A nanobody against the flagellar export chaperone FliS

The starting design was a nanobody that laid its three binding loops, CDR1 to CDR3, across a largely helical face of FliS from Tatumella. The effects on binding described here were estimated from modeled structures, and none was tested by experiment.

Target sequence: MKSMTGANAYATISVESAVLSASQSQLTTLLFEGALNALAQARLYIDDGNIKGKGPALSRAMNIIENGLKGPLLEWREDPLAAQLISLYDYMVFRLLQASLHNDAAAVSEAERLLKDITSGWKQSLQLPSGQEGSL

Starting nanobody: QVQLVESGGGLVQAGGSLRLSCAASGSVSNILAMGWYRQAPGKQREVVATSFGGVFTSYADSVKGRFTISRDNDKNTVDLQMNNLKPEDTADYYCRALVVESIFGFSDYWGQGTQVTVSS

Predicted complex (target, then binder):
């Protein structure tokens, strides 16, 4: 049986490969999941006092949030929902910078919780029946 | 490339209803969001309603409770059901789509518009 460490390394490589072959719906889902994975890794590294692992994990999460998730919304910022999501992503990055400066796992957990809520809403929307739109 | 075609505009009396539809064609599997904008004569274009992935929806305050956006991800269409129309809703209505082109590449597309006129 392969170790969980091997599974994490495999998952990182798989995300990059899957993005190259994915449809639009899969692309955004992979970005959400990649950011959540990086946040979970960063939280564990902070808890373990692993400074070498913490920085890259936080940087990967912030890069996905800023460039993969927030970036497309910037052209739509006059929309109230897009503006709210932009502000929320900016807040997450601010909290992650604080986590990096102060080794604050609680700040990572807060960003992780917020991103999980957005991810859940996105995944739910992908399951809507053809021809109809559900509500949350 | 994505192309957006609106339909369903026209003339309606105040209190009436219209349903606008926007069909996306081309590279449509990569649409992150679709929405409706409007521009009244002499005014700036404004957002009316948007749908991110079908579940995340938003509305301008002036249309809440009267307009409903709905998205069909399989057909890549977005509809705007407009009820209890008012003369203030008179405008050109435009469909907009936000498209993911690559891992960090995004494009913004607009339709040609459809005219809605609400007579008093």
């Amino acid at each position: 049986m392969k170790s969980m460490t091997g599974a994490n390394a495999y998952a990182t490589i798989s995300v990059e490969s899957a993005v190259l072959s994915a449809s639009q719906s899969q692309l955004t889902t992979l970005l959400f999941e990649g950011a959540l994975n990086a946040l979970a890794q960063a939280r564990l590294y902070i808890d373990d006092g692993n400074i070498k692992g913490k920085g890259p994990a936080l940087s990967r999460a912030m890069n996905i949030i800023e460039n993969g998730l927030k970036g497309p919304l910037l052209e739509w910022r006059e929309d109230p929902l897009a503006a709210q999501l932009i502000s929320l992503y900016d807040y997450m990055v601010f909290r992650l910078l604080q986590a990096s400066l102060h080794n604050d796992a609680a700040a990572v957990s807060e960003a992780e919780r917020l991103l999980k809520d957005i991810t859940s809403g996105w995944k739910q929307s992908l399951q809507l029946p053809s021809g109809q739109e559900g509500s949350l | 490339q994505v192309q957006l075609v609106e339909s369903g505009g026209g003339l309606v009396q105040a209190g009436g209803s219209l349903r606008l539809s926007c069909a996306a064609s081309g590279s449509v599997s990569n649409i992150l969001a679709m929405g409706w904008y409007r521009q009244a004569p002499g005014k700036q274009r404004e957002v009316v309603a948007t749908s991110f992935g079908g579940v995340f929806t938003s509305y301008a305050d002036s249309v809440k409770g009267r307009f409903t956006i709905s998205r069909d991800n399989d057909k890549n269409t977005v509809d705007l059901q407009m009820n209890n129309l008012k003369p203030e809703d008179t405008a050109d209505y435009y469909c907009r789509a936000l498209v993911v082109e690559s891992i960090f590449g995004f494009s913004d597309y607009w339709g040609q518009g459809t005219q809605v006129t609400v007579s008093s």

Numbering runs sequentially along each chain, without an antibody scheme. In CDR2, Phe52 rested on the target's Leu73 and Leu81, while Thr50 and Ser58 hydrogen-bonded to its Asp79. CDR3 stretched from the target's Leu27 past Gly68 and Pro72 to Trp76, and CDR1 touched Trp76 and Trp122. This design was the first baseline, the best so far, against which a candidate was built and judged.

The first candidate changed CDR2, with Thr50 to Leu, Ser51 to Met, Phe52 to Trp and Ser58 to Asp. Computed binding went down sharply, and no reliable pose emerged. Leucine could not replace the hydrogen bond from Thr50 to the target's Asp79, and Asp58 would have brought a negative charge toward that same carboxylate. Either could have hurt, as could the added bulk.

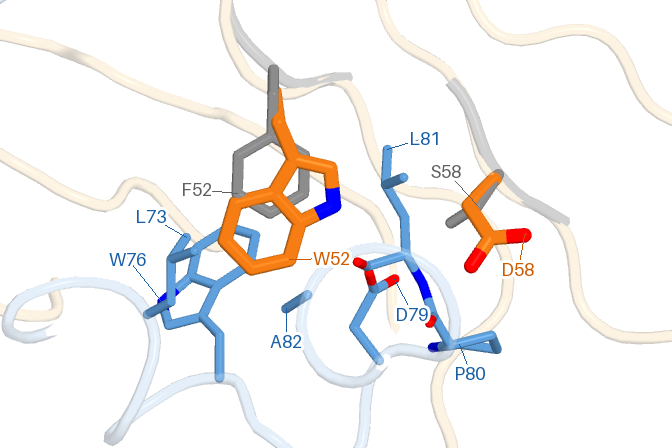
Phe52 to Trp and Ser58 to Asp near the target's Asp79 and Leu81, with old side chains gray, new ones orange and target residues blue. In every panel, a dashed line is a polar contact in that particular model; some don't hold up in repeat predictions, and the text doesn't count them.

Gly35 to Phe in CDR1, with Thr50 to Tyr, was predicted to be severely damaging. The model could not place the nanobody with confidence. Both original residues were small and lay by the target's Trp76, so two aromatic rings may have overcrowded the spot.

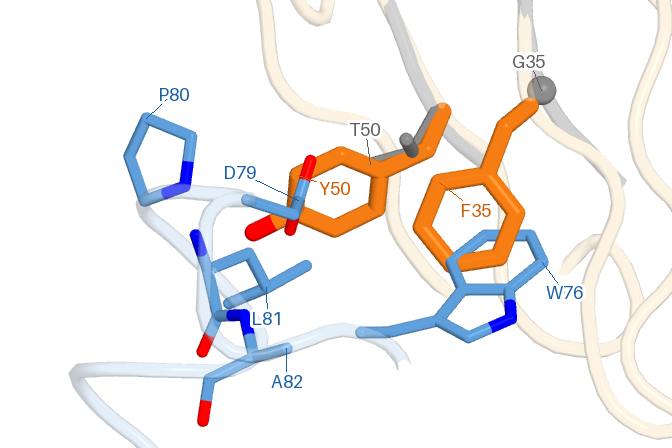
Thr50 to Tyr and Gly35 to Phe near the target's Trp76 and Asp79.

With Asn30 to Trp in CDR1 and Phe104 to Asn in CDR3, computed binding went far down, leaving no dependable pose. Asn30 had only grazed the target's Gln24, but Phe104 had lain against its Asn67 and Gly68. Glycine leaves a helix surface open for a flat ring, which a small amide would probably cover poorly.

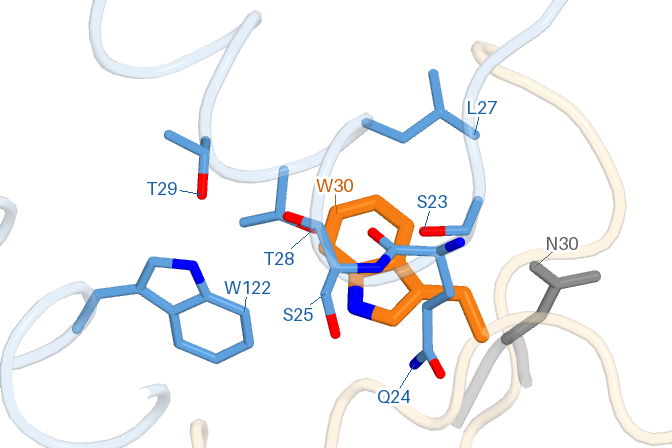
Asn30 to Trp near the target's Gln24, Ser25 and Leu27.

Phe52 to Tyr, paired with Phe106 to Trp in CDR3, was predicted to be strongly advantageous and became the baseline. Tyr52 stayed on the target's Leu73 and Leu81, reached Ala82 and hydrogen-bonded to Asp79. The broader ring of Trp106 still covered the target's Gly71 and Pro72 and extended to Glu75. Nearby, the binder's Leu98, Ile103 and Phe104 picked up the target's Leu73, Leu31 and Asn63, respectively. Both swaps extended an existing aromatic contact, and their shares of the gain could not be separated.

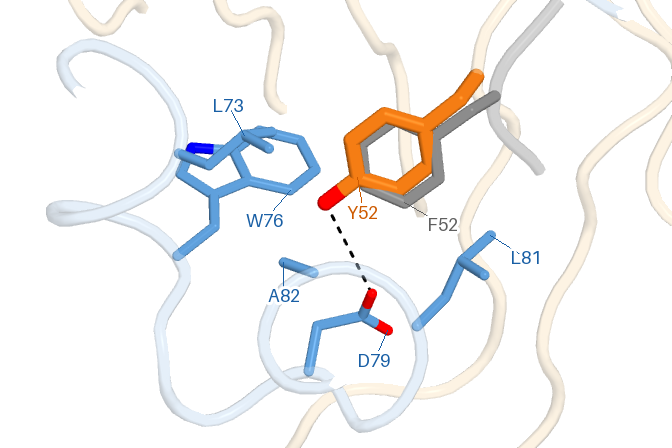
Phe52 to Tyr among the target's Leu73, Asp79, Leu81 and Ala82.

The next candidate combined Ser29 to Tyr in CDR1 with Thr57 to Glu in CDR2, and computed binding went down. Tyr29 leaned on the target's Gln24, which serine had only brushed, while position 57 remained barely within reach of its Leu81. These contacts did not explain the decline.

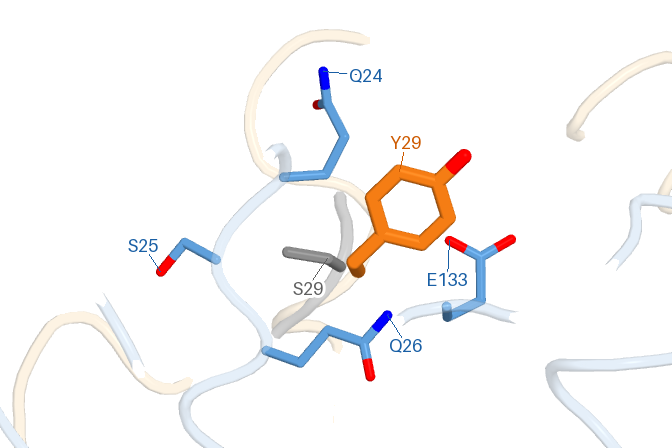
Ser29 to Tyr near the target's Gln24, Ser25 and Gln26.

Phe56 to Ile in CDR2 and Ile103 to Leu in CDR3 were together predicted to be advantageous, and both were carried forward. Ile56 kept the contact with the target's Gly121 and added packing and a backbone hydrogen bond at Ser125. Leu103, like its predecessor, sat on the target's Leu31. The binder's Tyr52 left the target's Leu73 and gained a backbone bond to Ser125, while the binder's Gly53 lost one. A slimmer residue at 56 may have let CDR2 settle better against that helix.

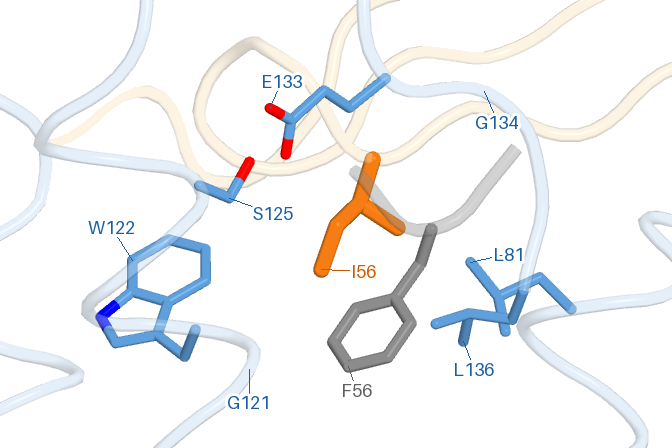
Phe56 to Ile beside the target's Gly121 and Ser125.

Computed binding went up with Tyr52 to Phe, Ile56 to Leu, and the CDR3 swaps Ala97 to Val and Val100 to Ile, making this the new baseline. Phe52 gave up the hydrogen bond to the target's Asp79 but packed against Asp79, Leu81 and Ala82, so the hydroxyl was evidently dispensable here. Leu56 moved onto the target's Leu81 and kept its backbone bond to Ser125. Ile100 added the target's Pro72 to its contact with Leu27, while Val97 stayed marginal. Closer hydrophobic packing plausibly explained the combined gain.

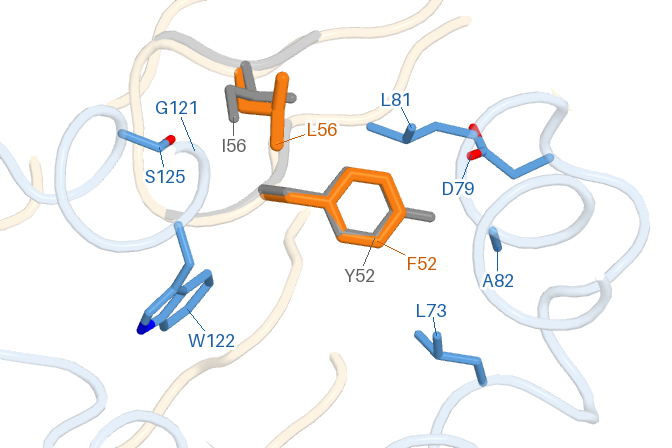
Tyr52 to Phe and Ile56 to Leu near the target's Asp79, Leu81 and Ser125.

Gly54 to Ser in CDR2, with Arg96 to Ser in CDR3, was predicted to be highly damaging, and the pose became uncertain. Gly54 had bonded through its backbone to the target's Ser125, perhaps in a conformation that suits only glycine. Arg96 had lain on the target's Trp76 and bonded to the backbone of Glu75, a reach serine lacks.

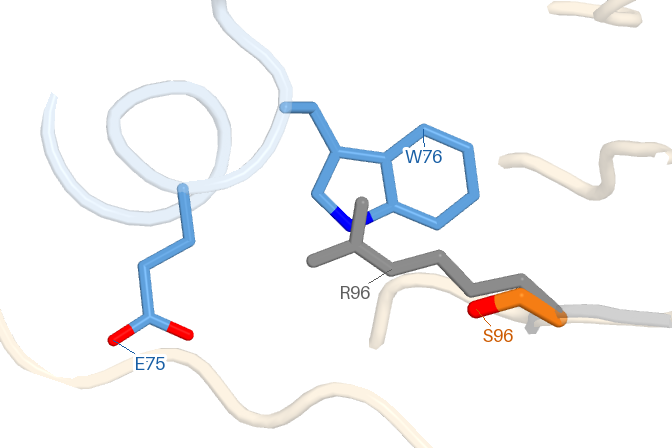
Arg96 to Ser beside the target's Glu75 and Trp76.

Thr50 to Ile and Tyr59 to Pro, both in CDR2, sent computed binding down steeply. Ile50 still packed on the target's Trp76 and Asp79 but could not hydrogen-bond. Pro59 met the target's Leu136 as the pose shifted, and the binder's Phe52 and Val55 lost their backbone bonds to Ser125. Every replacement of Thr50 had accompanied a large loss, suggesting a need for its small size and hydroxyl, though none was tested alone.

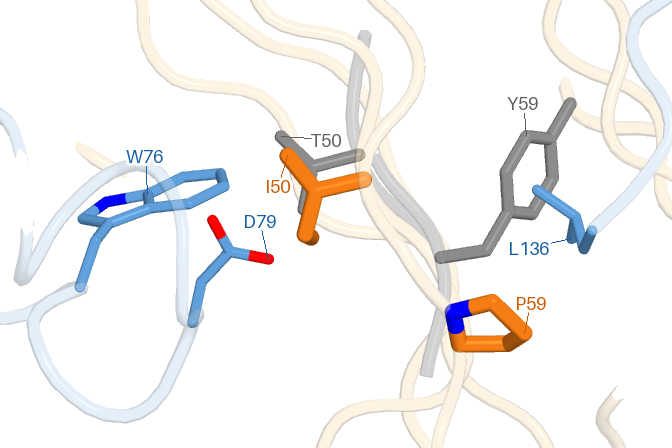
Thr50 to Ile and Tyr59 to Pro with the target's Trp76, Asp79 and Leu136.

For Asn30 to Pro with Phe104 to Ile, the prediction was severe damage, without a credible pose. In this baseline Asn30 hydrogen-bonded to the backbone of the target's Gln26 and Leu27, and proline has no donor to offer. Phe104 spanned the target's Leu31, Ile64, Asn67 and Gly68, a patch that branched isoleucine might fit less well.

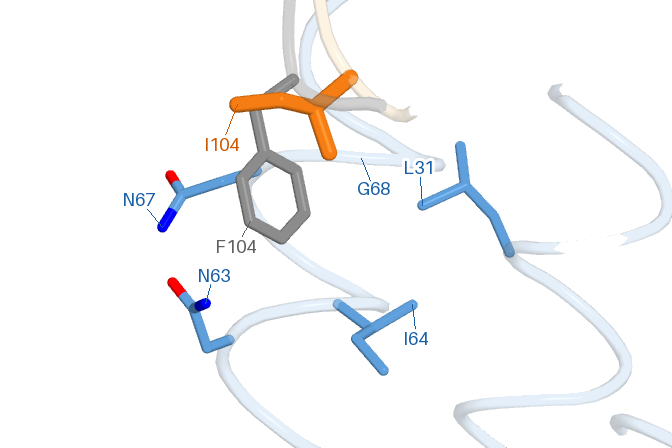
Phe104 to Ile near the target's Leu31, Ile64, Asn67 and Gly68.

Another candidate carried Phe52 to Gly and Leu56 to Phe. Computed binding went down heavily, and the placement was unreliable. Glycine removed the ring that had covered the target's Asp79, Leu81 and Ala82, probably leaving a gap, while position 56 grew bulkier beside Leu81.

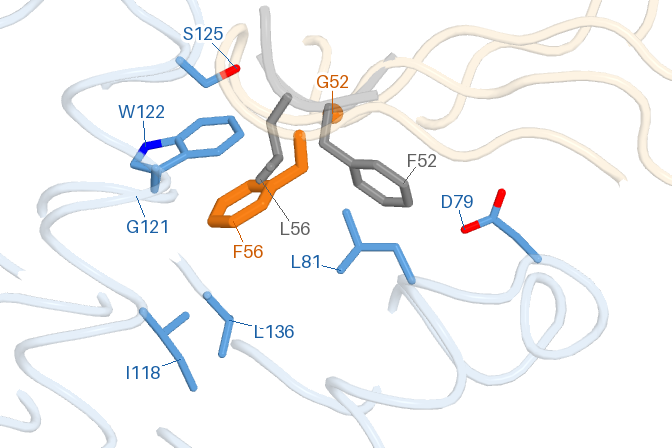
Phe52 to Gly and Leu56 to Phe near the target's Asp79, Leu81 and Ser125.

Ser29 to Asn and Gly35 to Asn, both in CDR1, were predicted to be very damaging. Position 29 lost its backbone bond to the target's Ser25. Asn35 packed on the target's Trp76 and bonded to Asp79, but the pose shifted, pulling the binder's Thr50 off Trp76 and its Phe52 off Asp79 and Ser125. As with phenylalanine earlier, a side chain at 35 may have competed for occupied space.

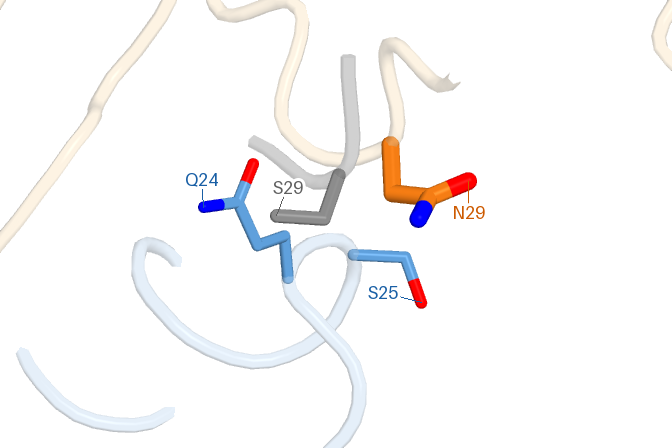
Ser29 to Asn near the target's Gln24 and Ser25.

Val55 to Asn, Leu56 to Asn, Leu103 to Phe and Phe104 to Tyr together drove computed binding far down, with no trustworthy pose. The CDR2 swaps put polar amides where nonpolar groups had met the target's Ser125 and Leu81. The CDR3 swaps added bulk and a hydroxyl near its Leu31. Either region could have been responsible.

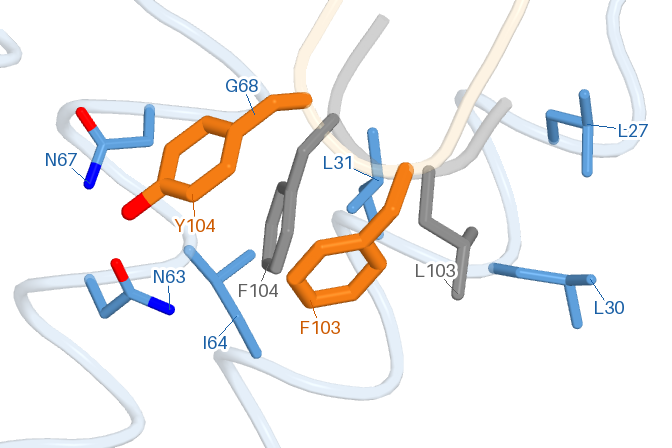
Phe104 to Tyr and Leu103 to Phe near the target's Leu31, Ile64 and Gly68.

Leu32 to Phe in CDR1, alongside Asp108 to Leu in CDR3, was predicted to be badly damaging. The nanobody took a different pose, in which its new phenylalanine met the target's own Phe32, Leu85 and Ile118 as well as Trp122. Leu108 removed a like-charge pairing with the target's Glu75, but also the hydrogen bond to Trp76. That bond may have been worth the repulsion, or the larger ring may have dislodged the binder.

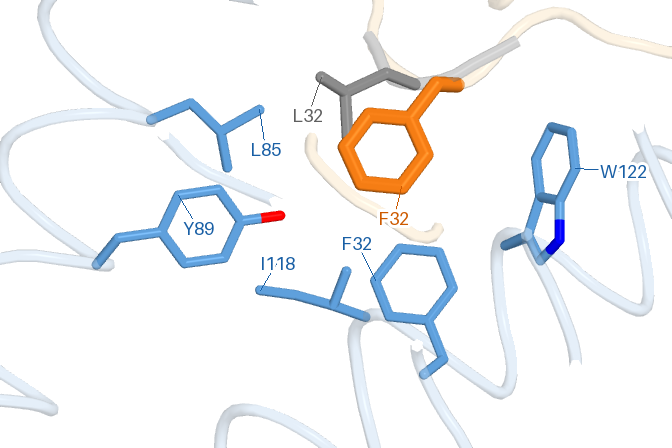
Leu32 to Phe among the target's Phe32, Leu85, Ile118 and Trp122.

Computed binding went down with Val55 to Arg and Leu56 to Phe. Arg55 still packed and bonded at the target's Ser125, and Phe56 touched its Leu81, Gly121 and Ser125, so the contacts offered no clear cause. The pose survived with Phe56, however, suggesting that Gly52 had been the greater problem in their earlier pairing.

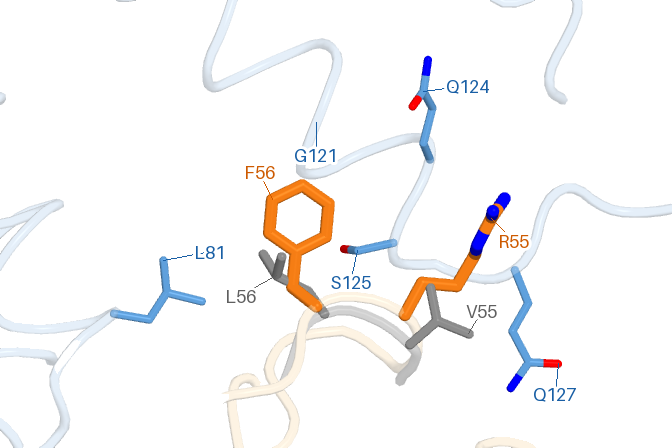
Val55 to Arg and Leu56 to Phe near the target's Leu81, Gly121 and Ser125.

A candidate with Ile31 to Asn, Gly54 to His, Leu98 to Tyr and Trp106 to Tyr was predicted to be severely damaging and had no convincing pose. Ile31 and Gly54 had made backbone bonds to the target's Ser25 and Ser125, respectively, while Leu98 and Trp106 shared its Pro72. Crowding at 54 or 98 was plausible, but no single swap could be blamed.

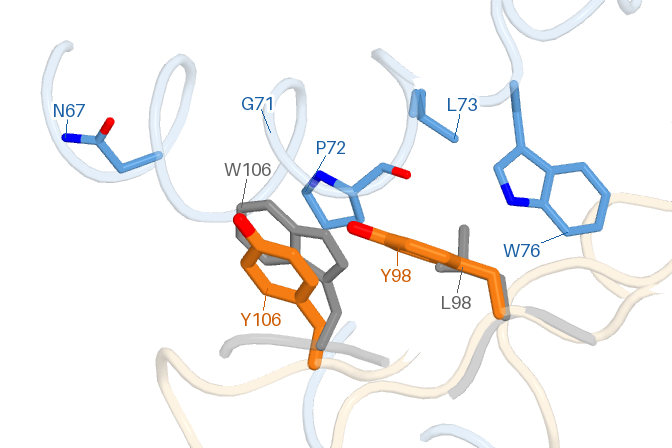
Trp106 to Tyr and Leu98 to Tyr around the target's Gly71, Pro72 and Trp76.

The best design was the seventh candidate, with a confidently modeled interface and computed binding far above the start. Its net changes were Phe56 to Leu, Ala97 to Val, Val100 to Ile, Ile103 to Leu and Phe106 to Trp.

Final nanobody: QVQLVESGGGLVQAGGSLRLSCAASGSVSNILAMGWYRQAPGKQREVVATSFGGVLTSYADSVKGRFTISRDNDKNTVDLQMNNLKPEDTADYYCRVLVIESLFGWSDYWGQGTQVTVSS

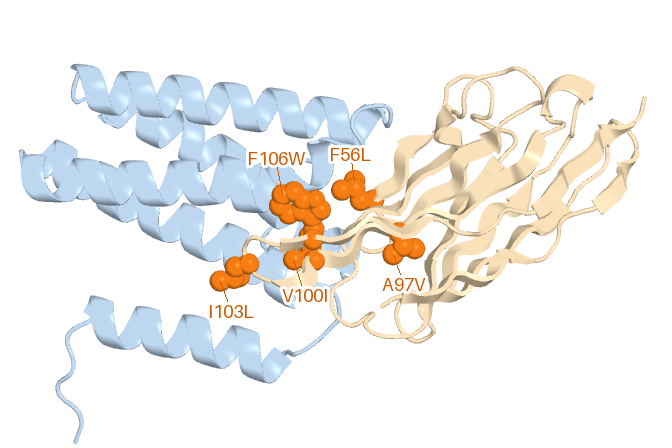
The whole final complex, with the target pale blue, the binder pale orange and side chains that differ from the start as orange spheres.

The predictions favored a binder with flat rings on the target's helix glycines, Phe104 over Gly68 and Trp106 over Gly71 and Pro72. Around them, aliphatic residues at binder positions 98, 100 and 103 covered the target's Pro72, Leu27 and Leu31. The target's Leu81 suited Phe or Tyr at 52 and a medium aliphatic side chain at 56. Polar anchors completed the site: Thr50 and Ser58 at the target's Asp79, Arg96 and Asp108 at Trp76, Asn30 at the backbone of Gln26 and Leu27, and the CDR2 backbone at Ser125.

With the caution that swaps always came in groups, the predictions argued against side chains at binder positions 35 and 54, replacing Thr50 or Phe104, removing the ring at 52, and adding negative charge near the target's Asp79. They favored modest refinements of existing packing over new contacts that shifted the pose.